# Nanobody swaps against a Bacillales cytosolic protein

The target is a cytosolic protein from Bacillales, or possibly one domain of it.

Target sequence: MEYTYPIDVDWSQEEMVAVISFFNAIEAYYESQVERELLMIRYREFKQVVPGKADEKNMFNDFKQQSGYDSYQVVKQAKQNPDQKTLKNS

Starting nanobody, the first baseline, numbered sequentially along the chain: ELQLVESGGGLVQAGGSLTVSCAASGFTFSYDLMHWSRQAPGKERELVATITAFGRIYYADTVKGRFTISRDNAKNTLYLQMNSLKPEDTAMYYCARNELGYNFYTYWGQGTQVTVSG

Predicted structure:
Amino acid sequence: MEYTYPIDVDWSQEEMVAVISFFNAIEAYYESQVERELLMIRYREFKQVVPGKADEKNMFNDFKQQSGYDSYQVVKQAKQNPDQKTLKNS
Amino acid sequence: ELQLVESGGGLVQAGGSLTVSCAASGFTFSYDLMHWSRQAPGKERELVATITAFGRIYYADTVKGRFTISRDNAKNTLYLQMNSLKPEDTAMYYCARNELGYNFYTYWGQGTQVTVSG
């Protein structure tokens, strides 16, 4: 089944791309691997679009419902493993 | 040198179809996020569709079901097939690439004009 990204239609083109690019990094974690520094860069850009924790939680839950991917756990893994260059779903 | 060159724009009747293309050079087409955006006169640029190297696709709601994004990695070419065109689709269509390294840069083409009449 196809899924889509949780996008707000009121965002600018740049904001939409930043949010999509973050979720693309989450996809890479589950489907292959992602560099930890790249993931953290995209998470920081995502947080500039979605600064509120409640909004972030809602978007992560929506994406998880659609894709099965747990963005919260991926970001947590990146933060807790500062010495790992590459992250992937084990 | 990185270059993105759009082509295939033109005048088309409402309800018609058109394919625009983007030829990329100066980089490997392998892992970047590629996308089409468009800008109509007096409006902000809006995202139309994205595609990853893994084939993950996003469409804006305004084009979903009518437009198809695809990429040919061997030819370094991005496509946008536009069906059931409406006057509201009239815009300059831009190909773009987001570099997926440590710097978050968007590289833009010069655009190709699509005009839908009727």

No experiment stands behind the structures or binding outcomes below; all are computed predictions.

## Candidate 1: p.Leu100Gln/p.Gly101Thr

Binding is modelled for p.Leu100Gln/p.Gly101Thr, and the pair helps. Gln100, in binder CDR3, grazes target Leu38 and Arg42 as leucine does, while position 101 trades a faint contact with target Ile41 for one with Arg42. Nearby, the backbone of binder Glu99 gains a hydrogen bond to target Arg42, and binder Phe104 now rests against that arginine. The benefit may come from how the whole loop settles there. Both swaps enter the baseline.

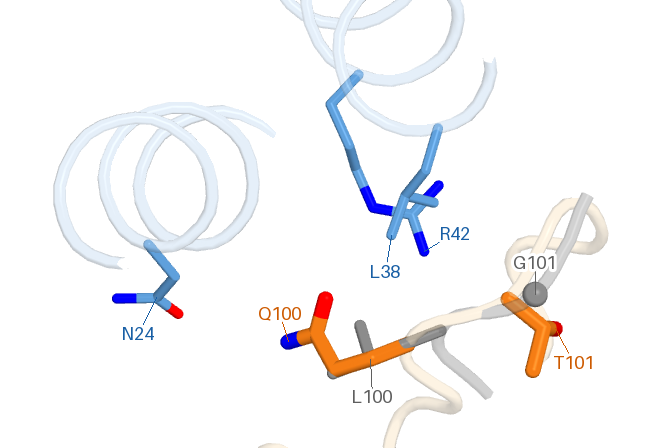
The p.Leu100Gln/p.Gly101Thr swaps, with old side chains in gray, new ones in orange, and target Asn24, Leu38 and Arg42 in blue. Only one of the repeated predictions is pictured each time, with dashes for its possible hydrogen bonds; the description keeps to bonds found in a majority of the models.

## Candidate 2: p.Arg56Lys/p.Thr101Asp/p.Phe104Leu

With p.Arg56Lys/p.Thr101Asp/p.Phe104Leu, binding is expected to be compromised. In CDR2, Lys56 keeps the salt bridge to target Glu31 but lacks arginine's hydrogen bonds to target Tyr3 and the Met1 backbone. Binder Asp101 gains a backbone hydrogen bond to target Arg42, while Leu104 gives up target Ser21 and Arg42. No single swap can be blamed, and the baseline stands.

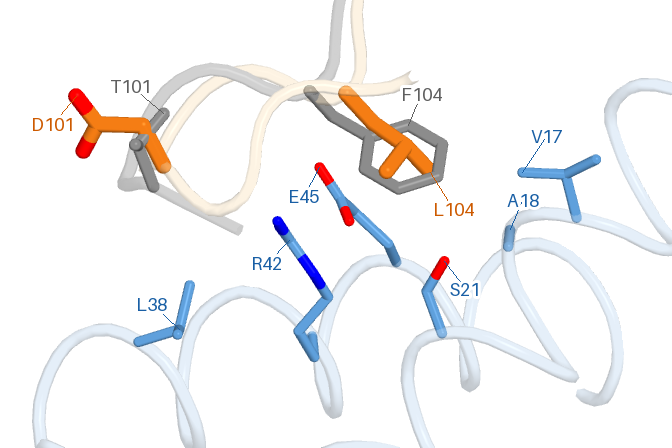
The p.Thr101Asp/p.Phe104Leu swaps beside target Val17, Ala18, Ser21, Arg42 and Glu45.

## Candidate 3: p.Leu33Asp/p.Thr52Leu/p.Phe104Tyr

Following p.Leu33Asp/p.Thr52Leu/p.Phe104Tyr, the nanobody is predicted to bind far more weakly. In the baseline, binder Leu33 lies against target Ile20, binder Thr52 against target Asn24, and binder Phe104 across a helical patch that includes target Ala18 and Arg42. The candidate cannot be placed reliably, so its contacts are unknown. A carboxylate facing nonpolar Ile20 is one plausible cause. All three swaps are dropped.

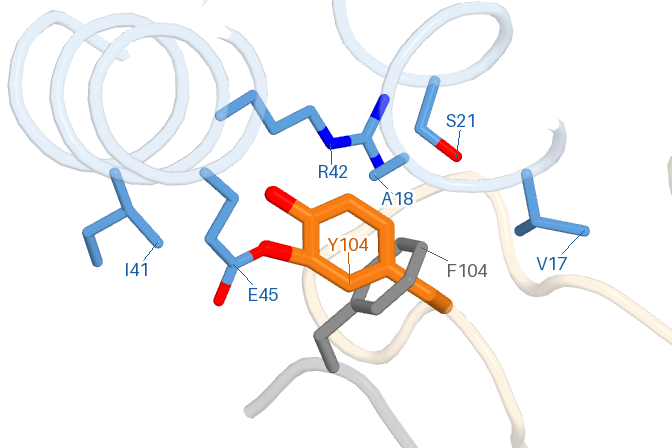
The p.Phe104Tyr swap with target Val17, Ala18, Ser21, Ile41, Arg42 and Glu45.

## Candidate 4: p.Arg56Phe

If p.Arg56Phe is tested, it is expected to come out behind the baseline. Phenylalanine still touches target Tyr3, Glu27 and Glu31, but its ring cannot reproduce the hydrogen bonds to target Met1 and Tyr3 or the salt bridge to Glu31. Packing alone seems a poor substitute beside this acidic patch, and Arg56 stays.

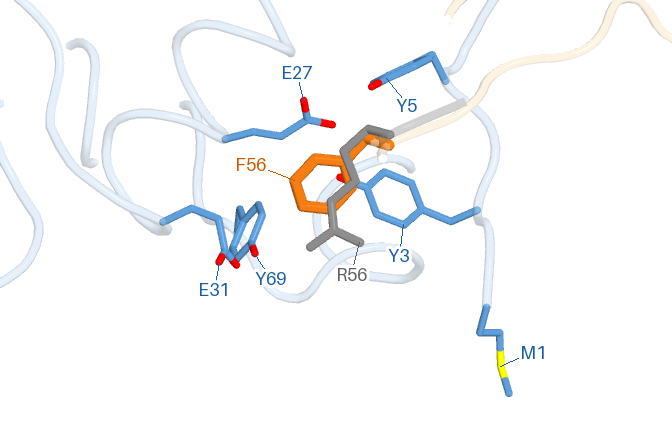
The p.Arg56Phe swap among target Met1, Tyr3, Tyr5, Glu27, Glu31 and Tyr69.

## Candidate 5: p.Ile57Thr

Evaluated computationally, p.Ile57Thr hurts binding. Isoleucine at this CDR2 position brushes target Tyr3 and Tyr5, whereas the smaller, polar threonine brushes only Tyr5. Elsewhere, binder His35 gains contact with target Val17. These small changes do not explain the result. The baseline keeps Ile57.

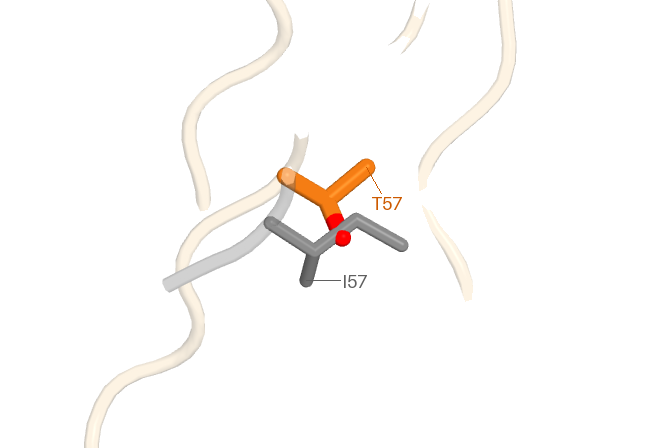
The p.Ile57Thr swap, with no target residue near enough to draw.

## Candidate 6: p.Arg56Ile/p.Phe104Leu

If p.Arg56Ile/p.Phe104Leu is made, predicted binding is severely compromised. Binder Ile56 lies against target Tyr3, Tyr5 and Glu27 without arginine's hydrogen bonds or salt bridge. Binder Leu104 holds target Val17, Ala18 and Ser21 but lets go of Arg42 and Glu45. Weakening CDR2 and CDR3 together may explain the large drop, despite a new contact from binder Phe54 to target Glu31. Neither swap is kept.

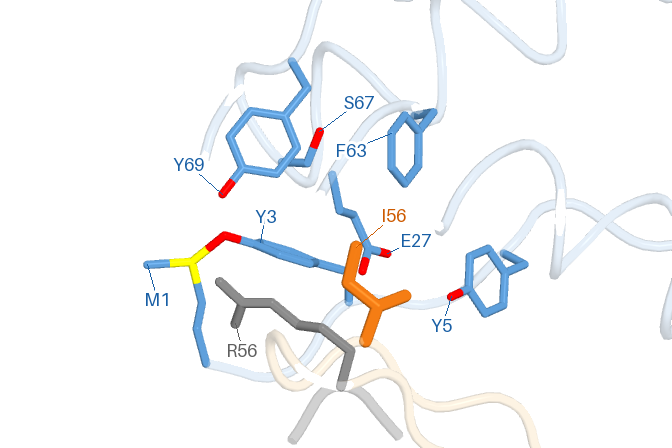
The p.Arg56Ile swap near target Met1, Tyr3, Tyr5 and Glu27.

## Candidate 7: p.Leu33Ser

After p.Leu33Ser, modelled binding is much weaker. Leu33, in CDR1, covers target Ile20 in the baseline; with serine, no dependable binding arrangement emerges. Both polar replacements at this position give that result, and this one does so alone, which suggests that the hydrophobic contact anchors the nanobody. Leu33 stays.

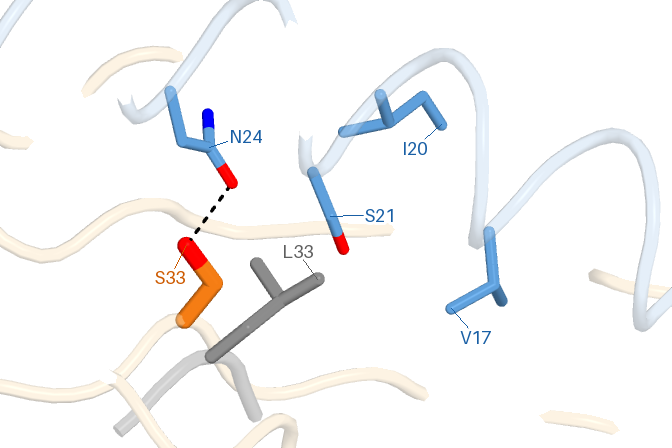
The p.Leu33Ser swap facing target Val17, Ile20, Ser21 and Asn24.

## Candidate 8: p.Tyr31Asn/p.Ile57Thr/p.Asn98Thr

In a test, p.Tyr31Asn/p.Ile57Thr/p.Asn98Thr is predicted to finish ahead of the baseline. Binder position 31 has no lasting target contact either way, and Thr57 only skims target Tyr3, Thr4 and Tyr5. In CDR3, Thr98 packs against target Val17, which asparagine merely grazes; its methyl group plausibly suits that nonpolar surface.

Binder Leu33 also spreads onto target Ser21 and Asn24, and binder His35 meets target Val17, although binder Leu47, Arg56 and Tyr58 shed some packing. Since p.Ile57Thr alone is unfavorable, the gain seems to need at least one of its partners. All three join the baseline.

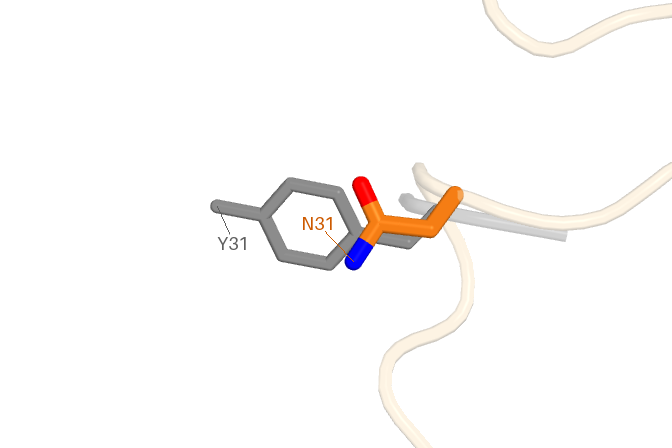
The p.Tyr31Asn swap, with no target residue within drawing distance.

## Candidate 9: p.His35Ile/p.Gln100His

Binding is computed for p.His35Ile/p.Gln100His, which hurts it badly. Binder Ile35 preserves histidine's contact with target Val17. In the present baseline, binder Gln100 hydrogen-bonds to target Arg42 and the Ser21 backbone; His100 loses these bonds and leans on target Leu38. Binder Leu33 and Thr50 also lose packing. A rigid ring may be unable to match glutamine's flexible reach, though the swaps are not separated. Both are discarded.

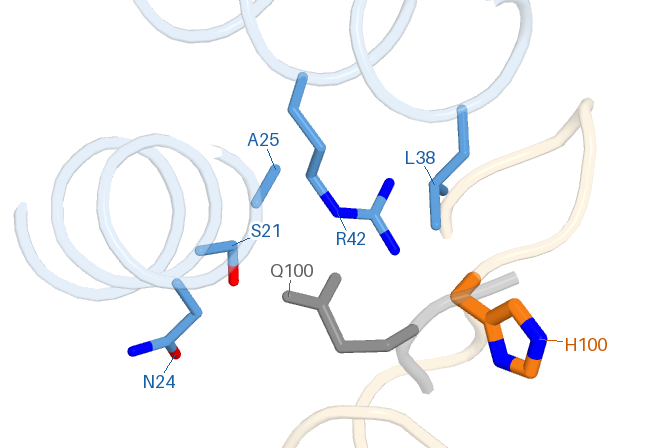
The p.Gln100His swap with target Ser21, Asn24, Ala25, Leu38 and Arg42.

## Candidate 10: p.His35Ala/p.Phe54Glu/p.Thr106Phe

Making p.His35Ala/p.Phe54Glu/p.Thr106Phe is expected to impair binding. Binder Ala35 no longer reaches target Val17. Binder Glu54 abandons the contacts phenylalanine makes with target Glu27, Ala28 and Glu31, perhaps through charge repulsion. Binder Phe106 picks up target Glu14 and Val17, but the nanobody shifts, and its Leu33 and Thr50 come off target Ile20. The baseline is unchanged.

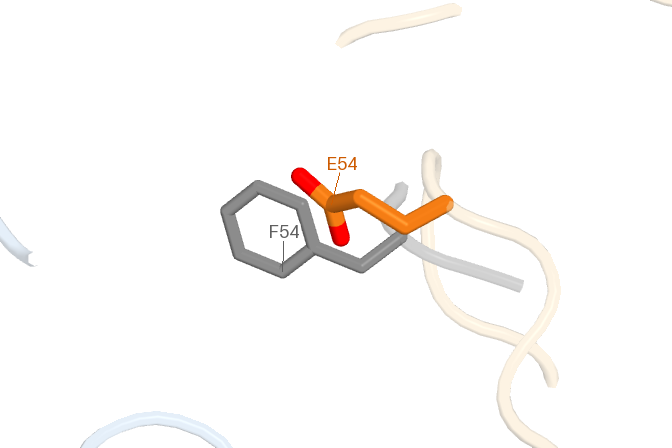
The p.Phe54Glu swap, with the old binder overlaid on the new pose and no target residue close enough to show.

## Candidate 11: p.Phe54Tyr/p.Arg56Phe/p.Phe104Leu

Following p.Phe54Tyr/p.Arg56Phe/p.Phe104Leu, predicted binding is about as strong as before. Tyr54 keeps phenylalanine's contacts. Phe56 loses arginine's polar bonds and lies against target Met1, Tyr3, Glu27 and Tyr69, while binder Leu104 retains only target Ser21 and Arg42. Target Tyr5 gains hydrogen bonds from binder Thr50 and packing from binder Leu47, which may offset the losses. The swaps are not carried forward.

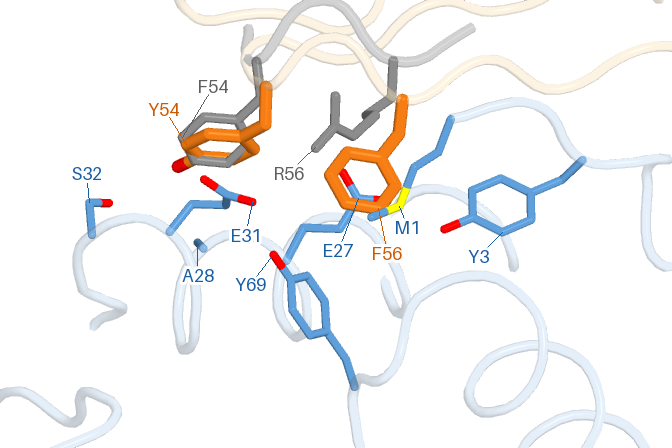
The p.Phe54Tyr/p.Arg56Phe swaps beside target Met1, Tyr3, Glu27, Ala28, Glu31 and Tyr69.

## Candidate 12: p.Thr106Ser

If tested, p.Thr106Ser is expected to trail the baseline. Either residue at this CDR3 position only brushes target Val17. The differences lie elsewhere: binder Gln100 loses its hydrogen bonds to target Ser21 and Arg42, and binder Leu47 leaves target Gln13. Threonine's branched side chain may help hold the loop in shape, and it is retained.

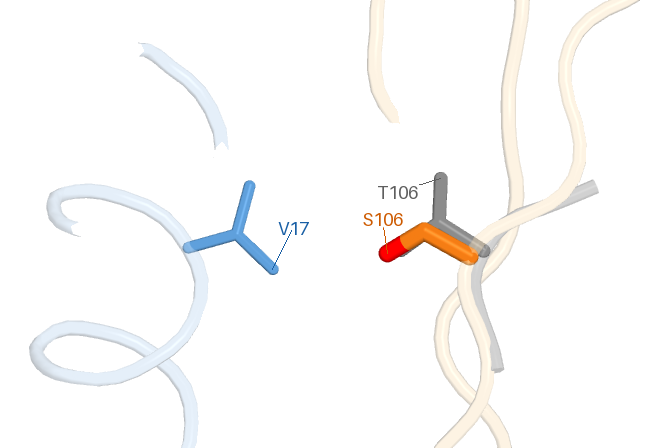
The p.Thr106Ser swap next to target Val17.

## Candidate 13: p.Asn31Tyr/p.Phe54Tyr/p.Thr57Ile

Binding is modelled for p.Asn31Tyr/p.Phe54Tyr/p.Thr57Ile, and the combination hurts. Positions 31 and 57 revert to their starting residues, with little change in their own contacts. Tyr54 gains a hydrogen bond to target Ser32 and keeps Ala28, but leaves Glu27 and Glu31. Binder Gln100 also loses its bond to the target Ser21 backbone. The new hydrogen bond apparently does not cover the combined cost, so the baseline holds.

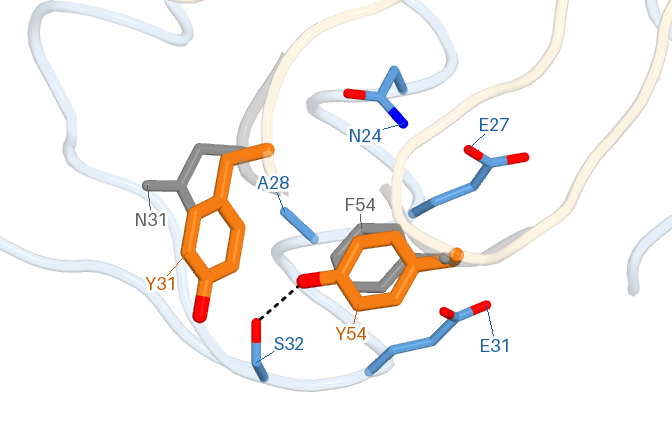
The p.Asn31Tyr/p.Phe54Tyr swaps with target Asn24, Glu27, Ala28, Glu31 and Ser32.

## Candidate 14: p.Arg56Trp/p.Thr57Phe

With p.Arg56Trp/p.Thr57Phe in place, binding is predicted to suffer greatly. Trp56 keeps target Tyr3 and Tyr5 and extends to Glu27, Phe63, Ser67 and Tyr69, while binder Phe57 reaches target Met1 and Glu2. However, the hydrogen bond to target Tyr3 disappears, and an ordinary hydrogen bond replaces the Glu31 salt bridge. Broader contact may not repay the lost charge and the cost of fitting two large rings. Neither swap is adopted.

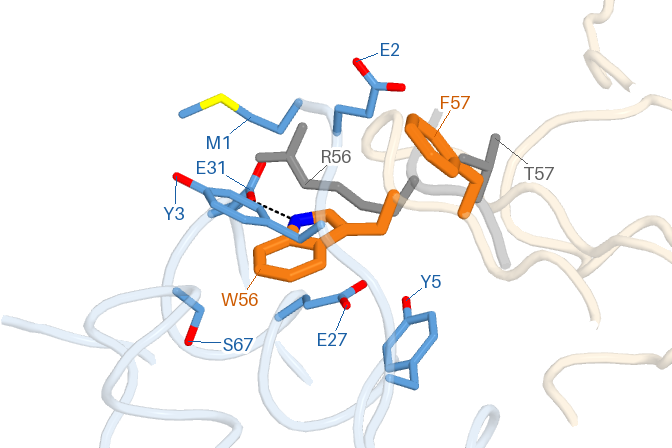
The p.Arg56Trp/p.Thr57Phe swaps among target Met1, Glu2, Tyr3, Tyr5, Glu27, Glu31 and Ser67.

## Candidate 15: p.Thr50Ile/p.Arg56Phe/p.Thr57Ala

After p.Thr50Ile/p.Arg56Phe/p.Thr57Ala, computed binding is weaker. Ile50 adds target Val17 to threonine's contact with Ile20, and binder Ala57 stays at the fringe. Phe56 again touches target Tyr3 without hydrogen-bonding to it and has no salt bridge to Glu31. That loss is a plausible contributor, given the result for p.Arg56Phe alone. The baseline stands.

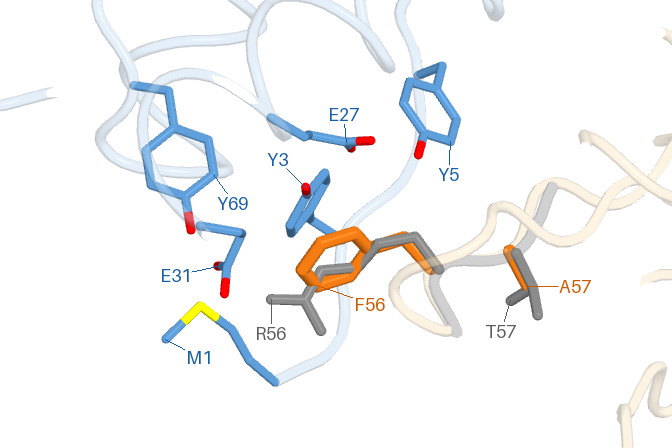
The p.Arg56Phe/p.Thr57Ala swaps near target Tyr3, Tyr5, Glu27 and Glu31.

## Candidate 16: p.Thr28Val/p.Phe104Leu

If p.Thr28Val/p.Phe104Leu is tested, it is expected to come out roughly level with the baseline. Position 28, in CDR1, makes no stable target contact with either residue. Leu104 loses target Val17 but keeps Ala18, Ser21, Arg42 and Glu45, suggesting that an aromatic ring is dispensable here. Binder Glu99 and Gln100 lose their hydrogen bonds to target Arg42 without evident net cost. Neither swap is taken up.

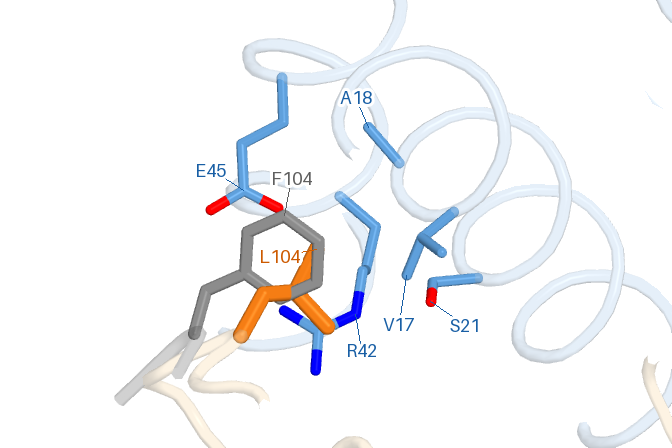
The p.Phe104Leu swap against target Val17, Ala18, Ser21, Arg42 and Glu45.

## Candidate 17: p.Phe54Val

Binding is computed for p.Phe54Val, which weakens it. Phenylalanine spans target Glu27, Ala28 and Glu31, whereas valine scarcely reaches Glu31. Binder Leu33 and Thr52 also slip off target Ile20 and Asn24, respectively. Being hydrophobic seems insufficient at this position: covering the helix surface probably takes the reach of a ring. Phe54 stays.

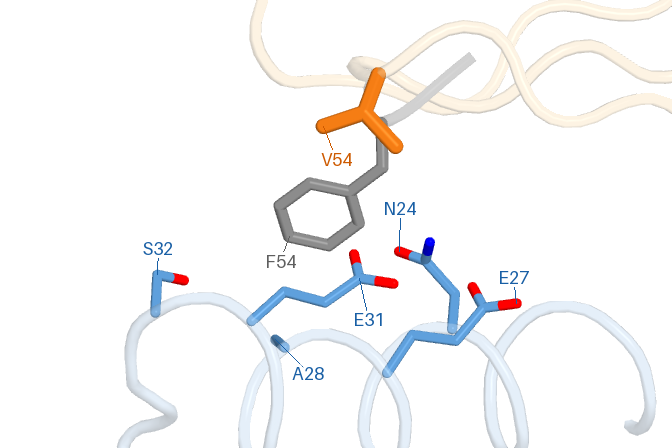
The p.Phe54Val swap facing target Asn24, Glu27, Ala28, Glu31 and Ser32.

## Candidate 18: p.Met34Gln

If p.Met34Gln is made, binding is predicted to improve. Neither residue at this CDR1 position touches the target consistently, and the contacts offer no explanation. An indirect effect on neighboring binder Leu33 and His35 is possible. Gln34 enters the baseline.

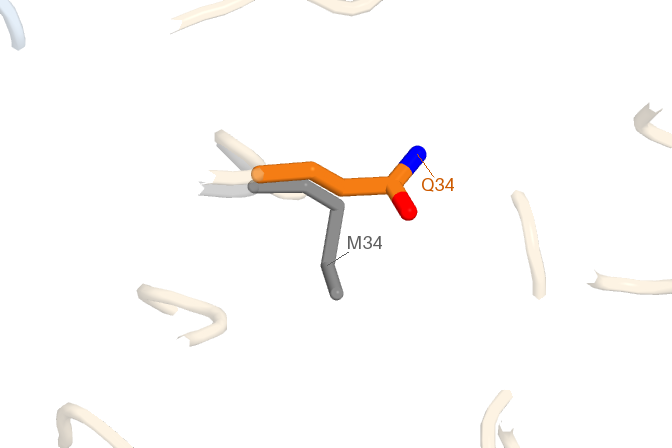
The p.Met34Gln swap, with no target residue close enough to appear.

## Candidate 19: p.Ala53Gly/p.Thr101Gly/p.Phe104Leu

Following p.Ala53Gly/p.Thr101Gly/p.Phe104Leu, the nanobody is predicted to bind more strongly. Position 53 has no persistent target contact before or after. Gly101, the starting residue restored, keeps the backbone hydrogen bond to target Arg42, and binder Leu104 holds target Ala18, Ser21 and Arg42 while releasing Val17 and Glu45.

The backbone of binder Gln100 takes over from that of Glu99 in bonding to target Arg42, and binder Tyr102 gains target Glu35. The glycines may let the loops adjust, but no swap is isolated, and Leu104 also appears in neutral and unfavorable candidates. All three are kept.

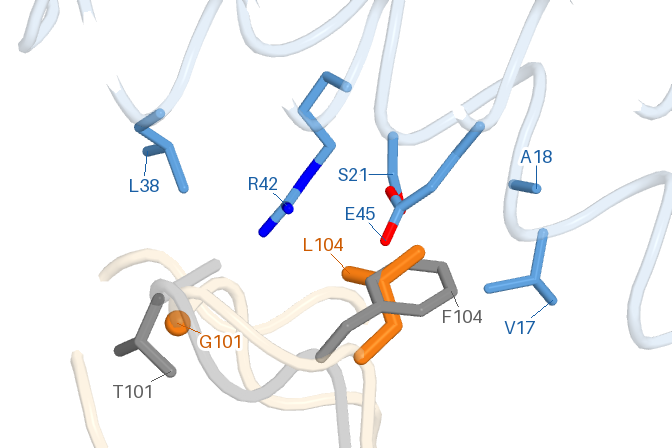
The p.Thr101Gly/p.Phe104Leu swaps beside target Val17, Ala18, Ser21, Leu38, Arg42 and Glu45.

## The final design

Candidate 19 is the overall best, with a confidently modelled interface and far better predicted binding than the start. Its net changes are p.Tyr31Asn/p.Met34Gln/p.Ala53Gly/p.Ile57Thr/p.Asn98Thr/p.Leu100Gln/p.Phe104Leu.

Final sequence: ELQLVESGGGLVQAGGSLTVSCAASGFTFSNDLQHWSRQAPGKERELVATITGFGRTYYADTVKGRFTISRDNAKNTLYLQMNSLKPEDTAMYYCARTEQGYNLYTYWGQGTQVTVSG

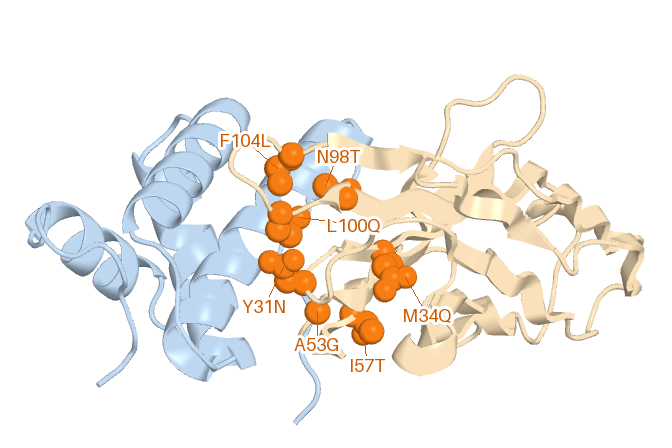
The whole final complex, with the target in pale blue, the binder in pale orange and side chains that differ from the start as orange spheres.

## What this target wants from a binder

The predictions favor close packing over target Val17 and Ile20. Binder Leu33, Thr50 and Tyr58 cover the isoleucine, and binder His35 and Thr98 cover the valine, with the clearest case for a hydrophobic side chain at position 33. Framework Ser37, Leu47 and Trp108, none of them varied, hold target Gln13.

In CDR2, they favor phenylalanine at 54, across target Glu27, Ala28 and Glu31, and arginine at 56, which hydrogen-bonds to target Tyr3 and pairs with the charge of Glu31. In CDR3, they favor Gln100 bonding to target Ser21, a backbone at 100 and 101 able to bond to target Arg42, leucine or phenylalanine at 104, and threonine over serine at 106.

They argue against small polar or acidic residues at binder position 33, short or acidic ones at 54, and the combination of Ile35 with His100. Candidates that replace Arg56 at best break even, however much surface they touch.